The starting design is a 63-residue minibinder set against a bacterial prolyl aminopeptidase.

Target sequence: MTEDIERLREYLGIRCWVVAGVSWGVTLGLVYAQRHPERVLAMALGAITSGTRTEIDWITRDMGRIFPREWEEFTAPVPVGERHGDLAVAYARLVADPDAAVREELARRWCAWEDTHVSLMPGWTPSPRYEDATFRMIFARLVTHYWSHECFLVPNQILDGMSRLAGIPALLVHGRFDVSGPLDTAWKLSRAWPESRLVVVDDAGHGGGGFDSALVAALDSFSGP

Starting binder: MEEIVEGMGDDEIVLIPPKKEEIRKKLKKFIEENQGESFPEIEPQDSPGNLIIRVPLTEKTLN

Co-folded model of the target and the binder:
């Protein structure tokens, strides 16, 4: 991914650019910026994630303490001997099961859990994208592929590489009620990044409330008049 | 920037170059030359005063 972005940058004759992302786009943006910090003018990042084992375990296991009924439904199709292990690994296998009925049901349950752990947004409604069986299958396979391999990152790669971002101004936007991305990730990154500012949006979850307005303000501050 | 944020997916990096006149022509040509390859599908987006380049997540590793 990062080398494809650099191939594009070179072809276009762009020396530097502003980088933005939300959720998975944050992790991708941070990996890119840490590899090519001289190419990044500024960063505007919302719903902070960094692709760690802790973050994966938080979503797949620990949030069952917040949504216990939905988590039981999420884990029910997983073989009993695997329910206490790495649920991303179990699901990555099951959404690739040779039996189409098995993989389609597991993709549905993965997407139902995704809807659940982002549901604390003000005005939240179920995502219409998960009504599409083709989308569910593609999404569930892609996400479980990344999470079963710890996003193909070295443990704590992003946090440990934060010194590479020195001199890059950034705004980090995070909802107070975002249980999908625990706020401590955003906090740790901001503490390791002197030129950053963390904006916690008190009326937002994984989006909603004032989240978009804060991200717009961040982008406007880096684009100039 | 409101339309850019409202259209922002959770599975893409967004790249905002400082100038866009010559870049638009080059970007169109790049997409034509790399369409159907293993390169990510790029979505150019015009907004008032800005060219926005959206690069979606793929099965390739992030590194």
């Amino acid at each position: 991914m990062t080398e494809d972005i650099e191939r594009l940058r070179e072809y276009l004759g762009i020396r530097c650019w502003v980088v933005a992302g939300v959720s998975w786009g944050v992790t991708l943006g941070l990996v890119y910026a840490q590899r090519h910090p001289e190419r990044v003018l500024a960063m505007a990042l919302g719903a902070i994630t960094s692709g760690t084992r802790t973050e994966i375990d938080w979503i797949t296991r620990d949030m069952g303490r917040i949504f216990p009924r939905e988590w039981e439904e999420f884990t029910a199709p997983v073989p009993v001997g695997e329910r206490h292990g790495d649920l991303a690994v179990a699901y990555a296998r099951l959404v690739a099961d040779p039996d189409a009925a098995v993989r389609e049901e597991l993709a549905r349950r993965w997407c139902a859990w995704e809807d659940t752990h982002v549901s604390l947004m003000p005005g939240w409604t179920p995502s219409p994208r998960y009504e599409d069986a083709t989308f569910r299958m593609i999404f569930a396979r892609l996400v479980t592929h990344y999470w079963s391999h710890e996003c193909f990152l070295v443990p704590n790669q992003i946090l440990d590489g934060m010194s590479r971002l020195a001199g890059i101004p950034a705004l980090l936007v995070h909802g107070r009620f975002d249980v999908s991305g625990p706020l401590d990730t955003a906090w740790k990154l901001s503490r390791a990044w002197p030129e950053s500012r963390l904006v916690v949006v008190d009326d937002a979850g994984h989006g909603g409330g004032g989240f978009d307005s804060a991200l717009v303000a961040a982008l406007d501050s880096f684009s100039g008049p | 920037m409101e339309e850019i944020v409202e259209g922002m997916g959770d599975d893409e990096i967004v790249l905002i170059p400082p100038k866009k006149e010559e870049i638009r022509k080059k970007l169109k040509k790049f997409i034509e030359e790399n369409q159907g390859e293993s390169f990510p599908e790029i979505e150019p987006q015009d907004s008032p005063g800005n060219l926005i380049i959206r690069v979606p997540l793929t099965e390739k590793t992030l590194n």

The binder's first strand pairs with the target strand carrying Val18 and Ala20. Its first helix lies against target Leu215 and Val216, its second against Leu8, Tyr11 and Leu12, and its tail reaches Tyr146 and Phe152. All structures and outcomes here are computed predictions, untested by experiment. Each mutant is built from, and compared with, the best design so far, called the incumbent.

After I16G, predicted affinity is sharply reduced. Binder Ile16 forms a backbone hydrogen bond with target Val18 and rests against it, whereas the mutant cannot be placed reliably. Glycine removes the side chain and frees the backbone, probably destabilizing the paired strand. The starting design stays.

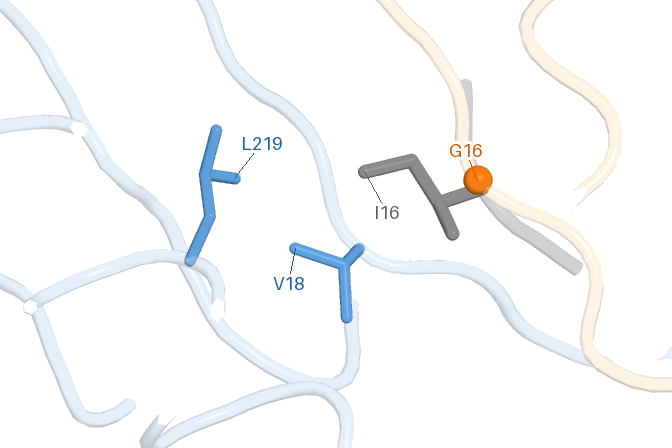
I16G near target Val18 and Leu219, with the old side chain gray, the new one orange and target residues blue. Throughout, dashed lines are the polar contacts of just the one model drawn; the description keeps to bonds found in a majority of the models.

For predicted binding, V55L is beneficial. In the binder's third strand, Val55 only grazes target Met1, Ile5 and Leu28, while the longer leucine settles against Ile5, plausibly filling hydrophobic space better. Binder Asn34 also gains a hydrogen bond to target Arg7. This mutant becomes the incumbent.

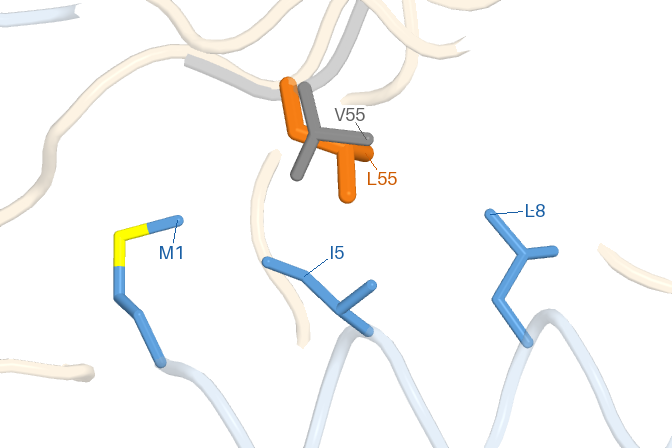
V55L with target Met1, Ile5 and Leu8.

The mutant combining I16V and P48D is predicted to be affinity-enhancing, and both substitutions are kept. Binder Val16, β-branched like isoleucine, preserves the hydrogen bond and side-chain contact with target Val18. Loop position 48 has no lasting contact before or after, so the contacts leave the gain unexplained.

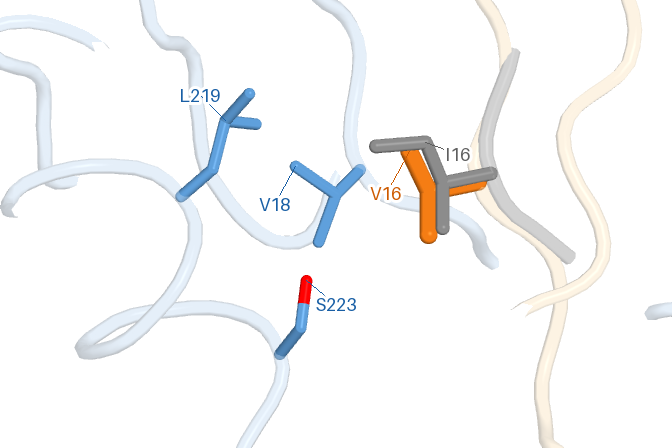
I16V with target Val18, Leu219 and Ser223.

With L27D, the target is expected to find the binder a much looser partner. Position 27, in the second helix, still meets target Leu12, but now presses a carboxylate against a hydrocarbon, a likely desolvation cost. Contacts rearrange elsewhere, with binder Ile13 and Leu15 losing target Ile5. Leu27 stays.

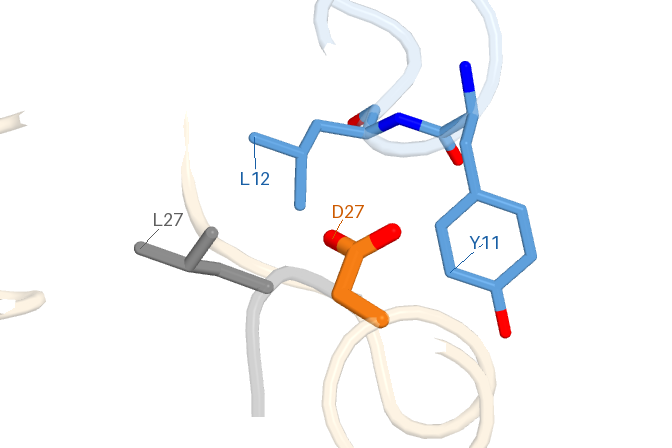
L27D with target Tyr11 and Leu12, the old binder overlaid on the new pose.

P17V with N34V moves predicted binding up, and both are adopted. Binder Val17 keeps proline's contact with target Ile14 and adds Trp17; valine also generally suits a strand better. Binder Val34 gives up the hydrogen bond to target Arg7, which now forms a salt bridge with binder Glu37. Either substitution could be responsible.

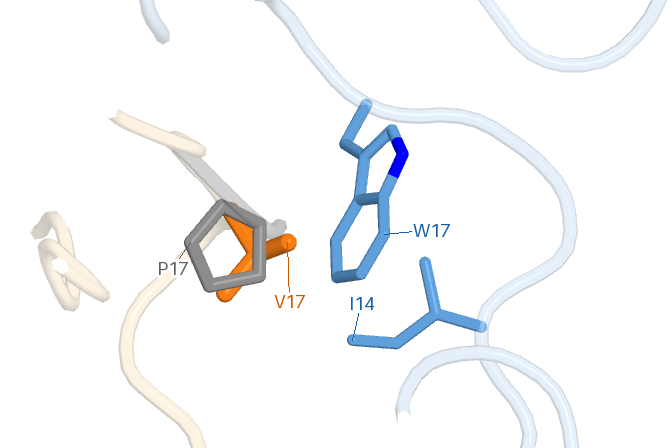
P17V with target Ile14 and Trp17.

Modelled affinity after F39Y is greatly reduced, so Phe39 remains. Both rings lie against target Asp4, and tyrosine even adds a hydrogen bond to its backbone. However, binder Val17 loses target Trp17, and binder Asn50 loses its bond to target Gly224. Accommodating the hydroxyl may shift the binder at a cost exceeding the gain.

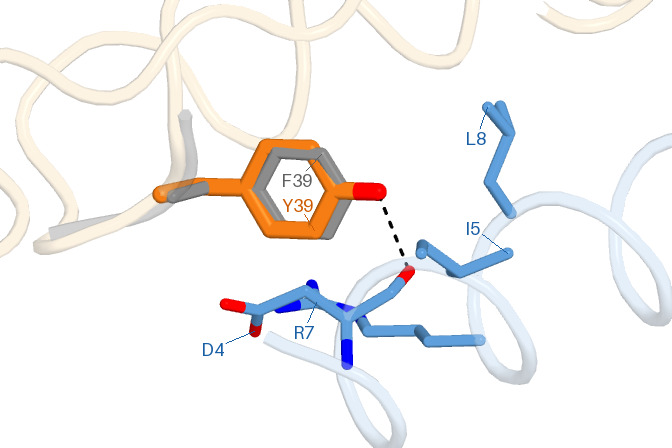
F39Y with target Asp4, Ile5, Arg7 and Leu8.

Together, E2K, D11F and I13V benefit predicted binding and enter the incumbent. Binder Asp11 merely brushes target Trp24, whereas phenylalanine nestles among Trp24, Phe139, Leu142 and Val143. Binder Val13 trades target Ile5, Val19 and Gly29 for Leu28, and Lys2 largely withdraws from target Val216. Covering the hydrophobic patch is an attractive explanation, although D11F is never tried alone.

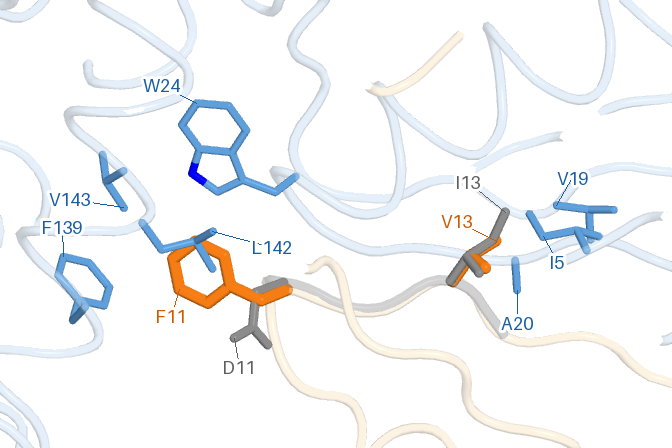
I13V and D11F with target Ile5, Val19, Ala20, Trp24, Phe139, Leu142 and Val143.

The mutant carrying E12Q, E37Y and P40F is classed as strongly affinity-reducing in the prediction and is discarded. It has no dependable placement. In the incumbent, Glu12 skims target Ala20, Gly21 and Gly25, Glu37 pairs with Arg7, and Pro40 lies against Met1 and Asp4. Replacing a rigid loop proline with a bulky ring, or removing either charge, could contribute.

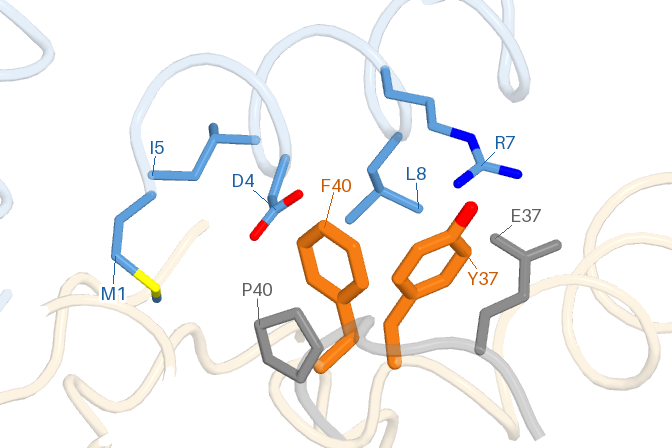
P40F and E37Y overlaid on the earlier pose, with target Met1, Asp4, Ile5, Arg7 and Leu8.

Given I4V and P44H, the binder is predicted to be a tighter partner, and both are retained. Neither position, in the first helix and second strand respectively, touches the target consistently before or after. Any effect may act through the binder's own fold.

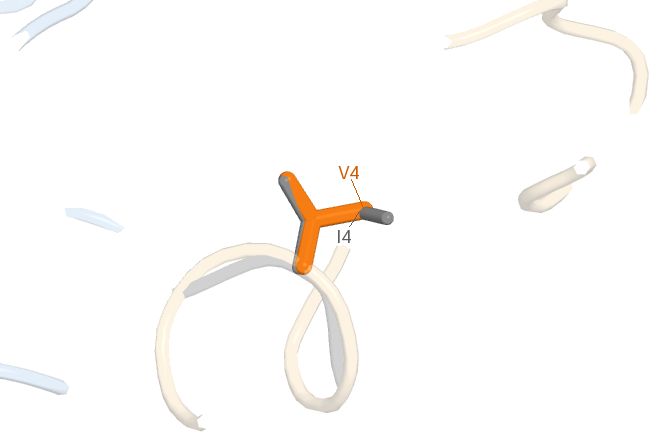
I4V, with no target residue close enough to draw.

P40R with L62Y sends predicted binding far down, leaving no trustworthy arrangement, and neither is kept. Arginine replaces the proline beside target Met1 and Asp4. Binder Leu62 sits among target Thr27, Leu28, Val31 and Tyr146, where tyrosine may be too large or polar. Both mutants lacking Pro40 fare badly, but neither isolates its role.

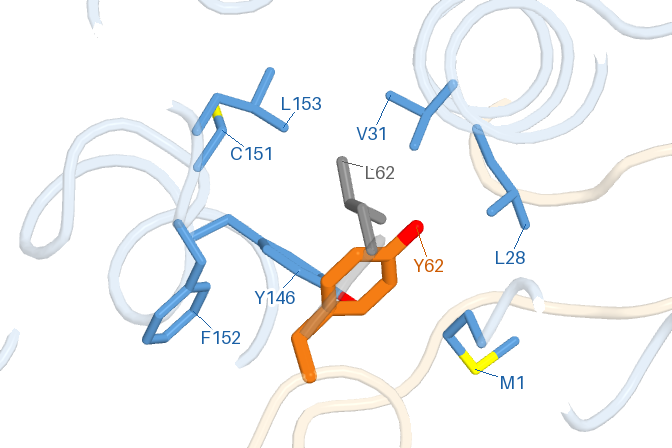
L62Y overlaid on the earlier pose, with target Met1, Leu28, Val31, Tyr146, Cys151, Phe152 and Leu153.

Predicted affinity after G9S and V16I is essentially unchanged, and the incumbent stands. Binder Ser9, like glycine, only skirts target Val22. Ile16 keeps the backbone bond to target Val18 and restores a side-chain contact that valine has by now lost, without evident net benefit.

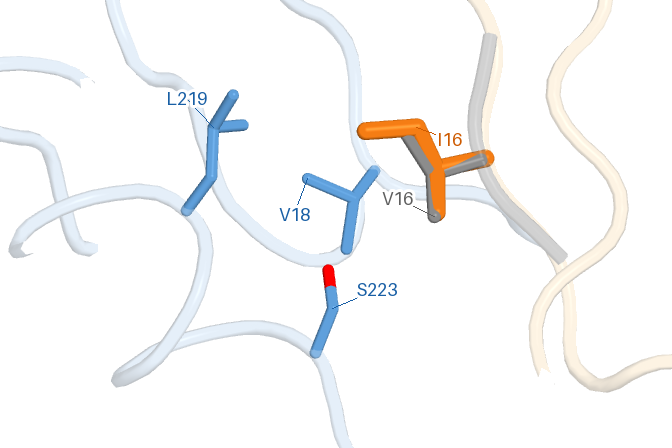
V16I with target Val18, Leu219 and Ser223.

For computed binding, G7R, P56K and T61N are jointly inconsequential and are not adopted. Binder position 7 stays clear of the target, and position 56 loses a faint touch on target Met1. Asn61 forfeits threonine's backbone bond to Met1 and contact with Phe152. New contacts, including binder Met8 with target Ala20 and Leu215, may compensate.

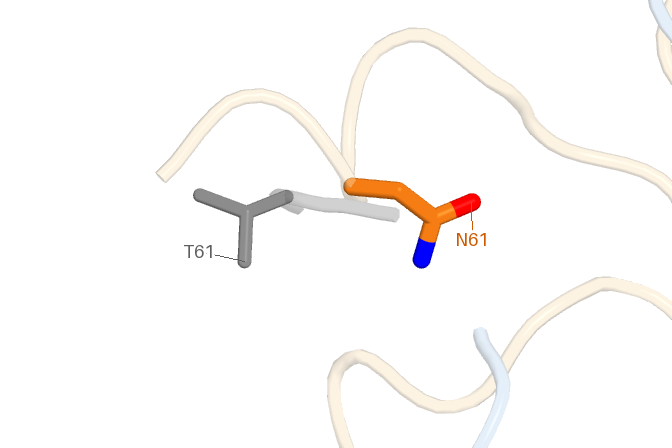
T61N, the old binder overlaid on the new pose, with no target residue close enough to draw.

The E59A mutant is predicted to be strongly affinity-reducing. Binder Glu59 lies against target His145 and makes a backbone hydrogen bond to it; alanine does neither. Neighboring Thr58 also loses target Met1 and Tyr146, suggesting that glutamate helps position the tail. Glu59 stays.

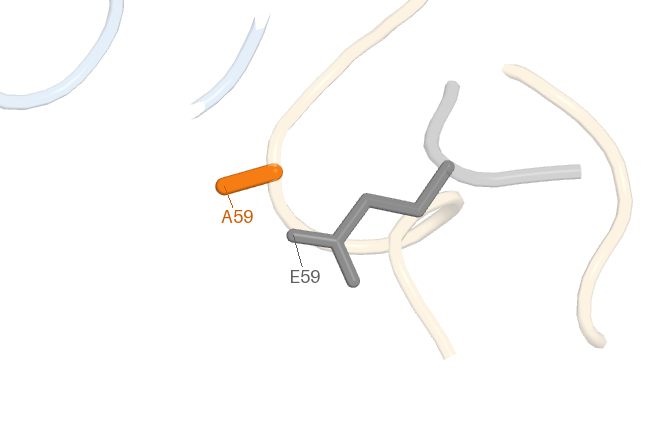
E59A, the old binder overlaid on the new pose, with no target residue close enough to draw.

Introducing I23A and K60F is expected to make the binder a looser partner, so both are dropped. Binder Ala23 hardly reaches target Leu12 and Ile14, which isoleucine covers. Phe60 surrenders lysine's salt bridge to target Asp4, backbone bond to Tyr146 and contact with Met1. Lost hydrophobic cover and lost charge pairing are both plausible causes.

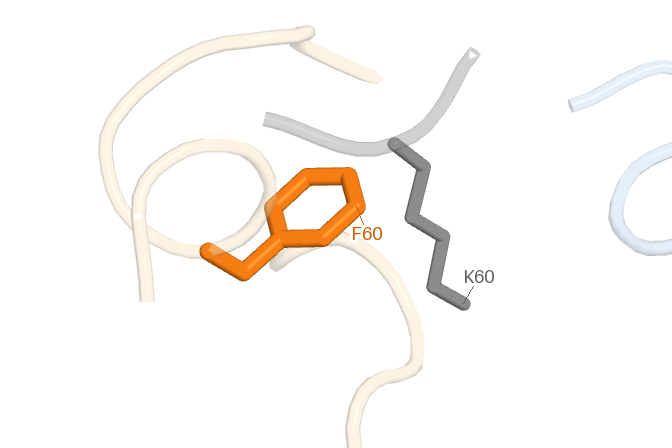
K60F, the old binder overlaid on the new pose, with no target residue close enough to draw.

E12I with L57F takes predicted binding down, and the incumbent remains. Binder Ile12 stays at the fringe of the target stretch around Gly21. Binder Phe57 retains target Trp24 and Leu28 but loses Tyr146, so the flat ring may fit less well than leucine, though the substitutions cannot be separated.

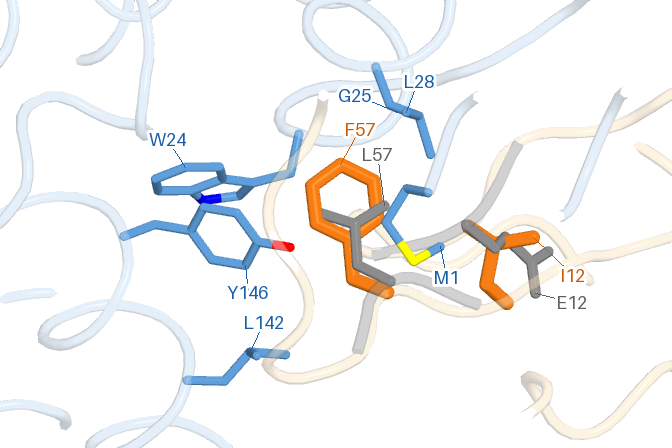
L57F and E12I with target Met1, Trp24, Gly25, Leu28, Leu142 and Tyr146.

After V16I and E37K, predicted affinity is about the same, and neither is kept. Binder Ile16 again adds side-chain contact with target Val18, while Lys37 abandons the salt bridge to target Arg7. That bridge appears dispensable, unless the isoleucine offsets its loss.

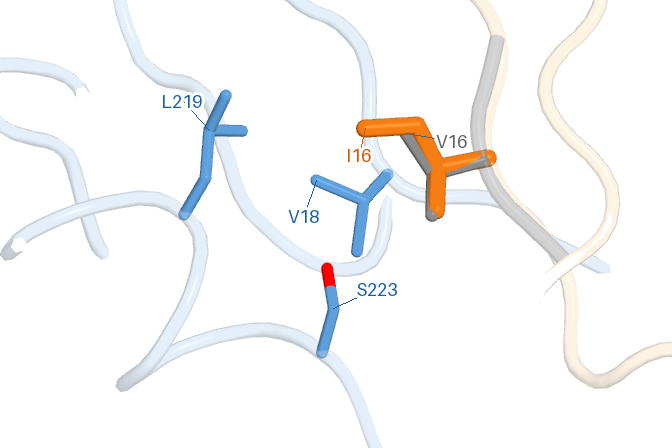
V16I beside target Val18, Leu219 and Ser223.

The best design overall carries E2K, I4V, D11F, I13V, I16V, P17V, N34V, P44H, P48D and V55L. It is predicted to bind far better than the start, with a confidently modelled interface.

Final binder: MKEVVEGMGDFEVVLVVPKKEEIRKKLKKFIEEVQGESFPEIEHQDSDGNLIIRLPLTEKTLN

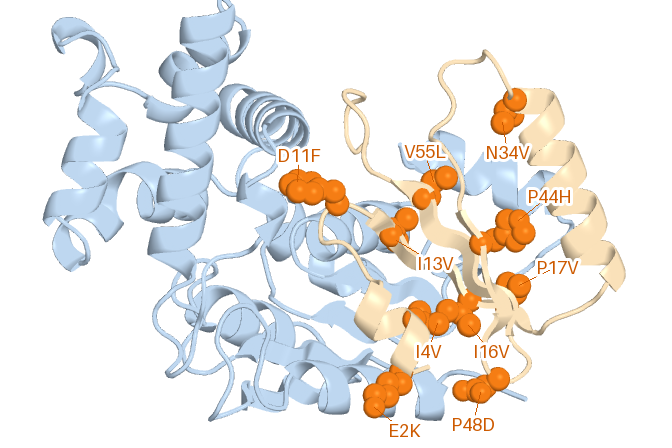
The final complex, target pale blue and binder pale orange, with side chains that differ from the start as orange spheres.

For this target, the predictions favor a binder strand paired with Val18 and Ala20, with valine or isoleucine at binder position 16, flanked by well-fitted hydrophobic side chains. Single substitutions support binder Leu27 against target Leu12, Leu55 against Ile5, Phe39 beside Asp4, and Glu59 at His145. Combined substitutions suggest, less firmly, Phe11 in the target's Trp24 patch, Val17 at Trp17, Ile23 at Leu12 and Ile14, Pro40 at Met1, Leu57 and Leu62 around Leu28 and Tyr146, and a positive Lys60 opposite Asp4.

The predictions disfavor glycine at binder position 16, negative charge at 27, an added hydroxyl at 39 and truncation to alanine at 59. Aromatic replacements at 40, 57, 60 and 62 also warrant caution, although each is seen only alongside other substitutions.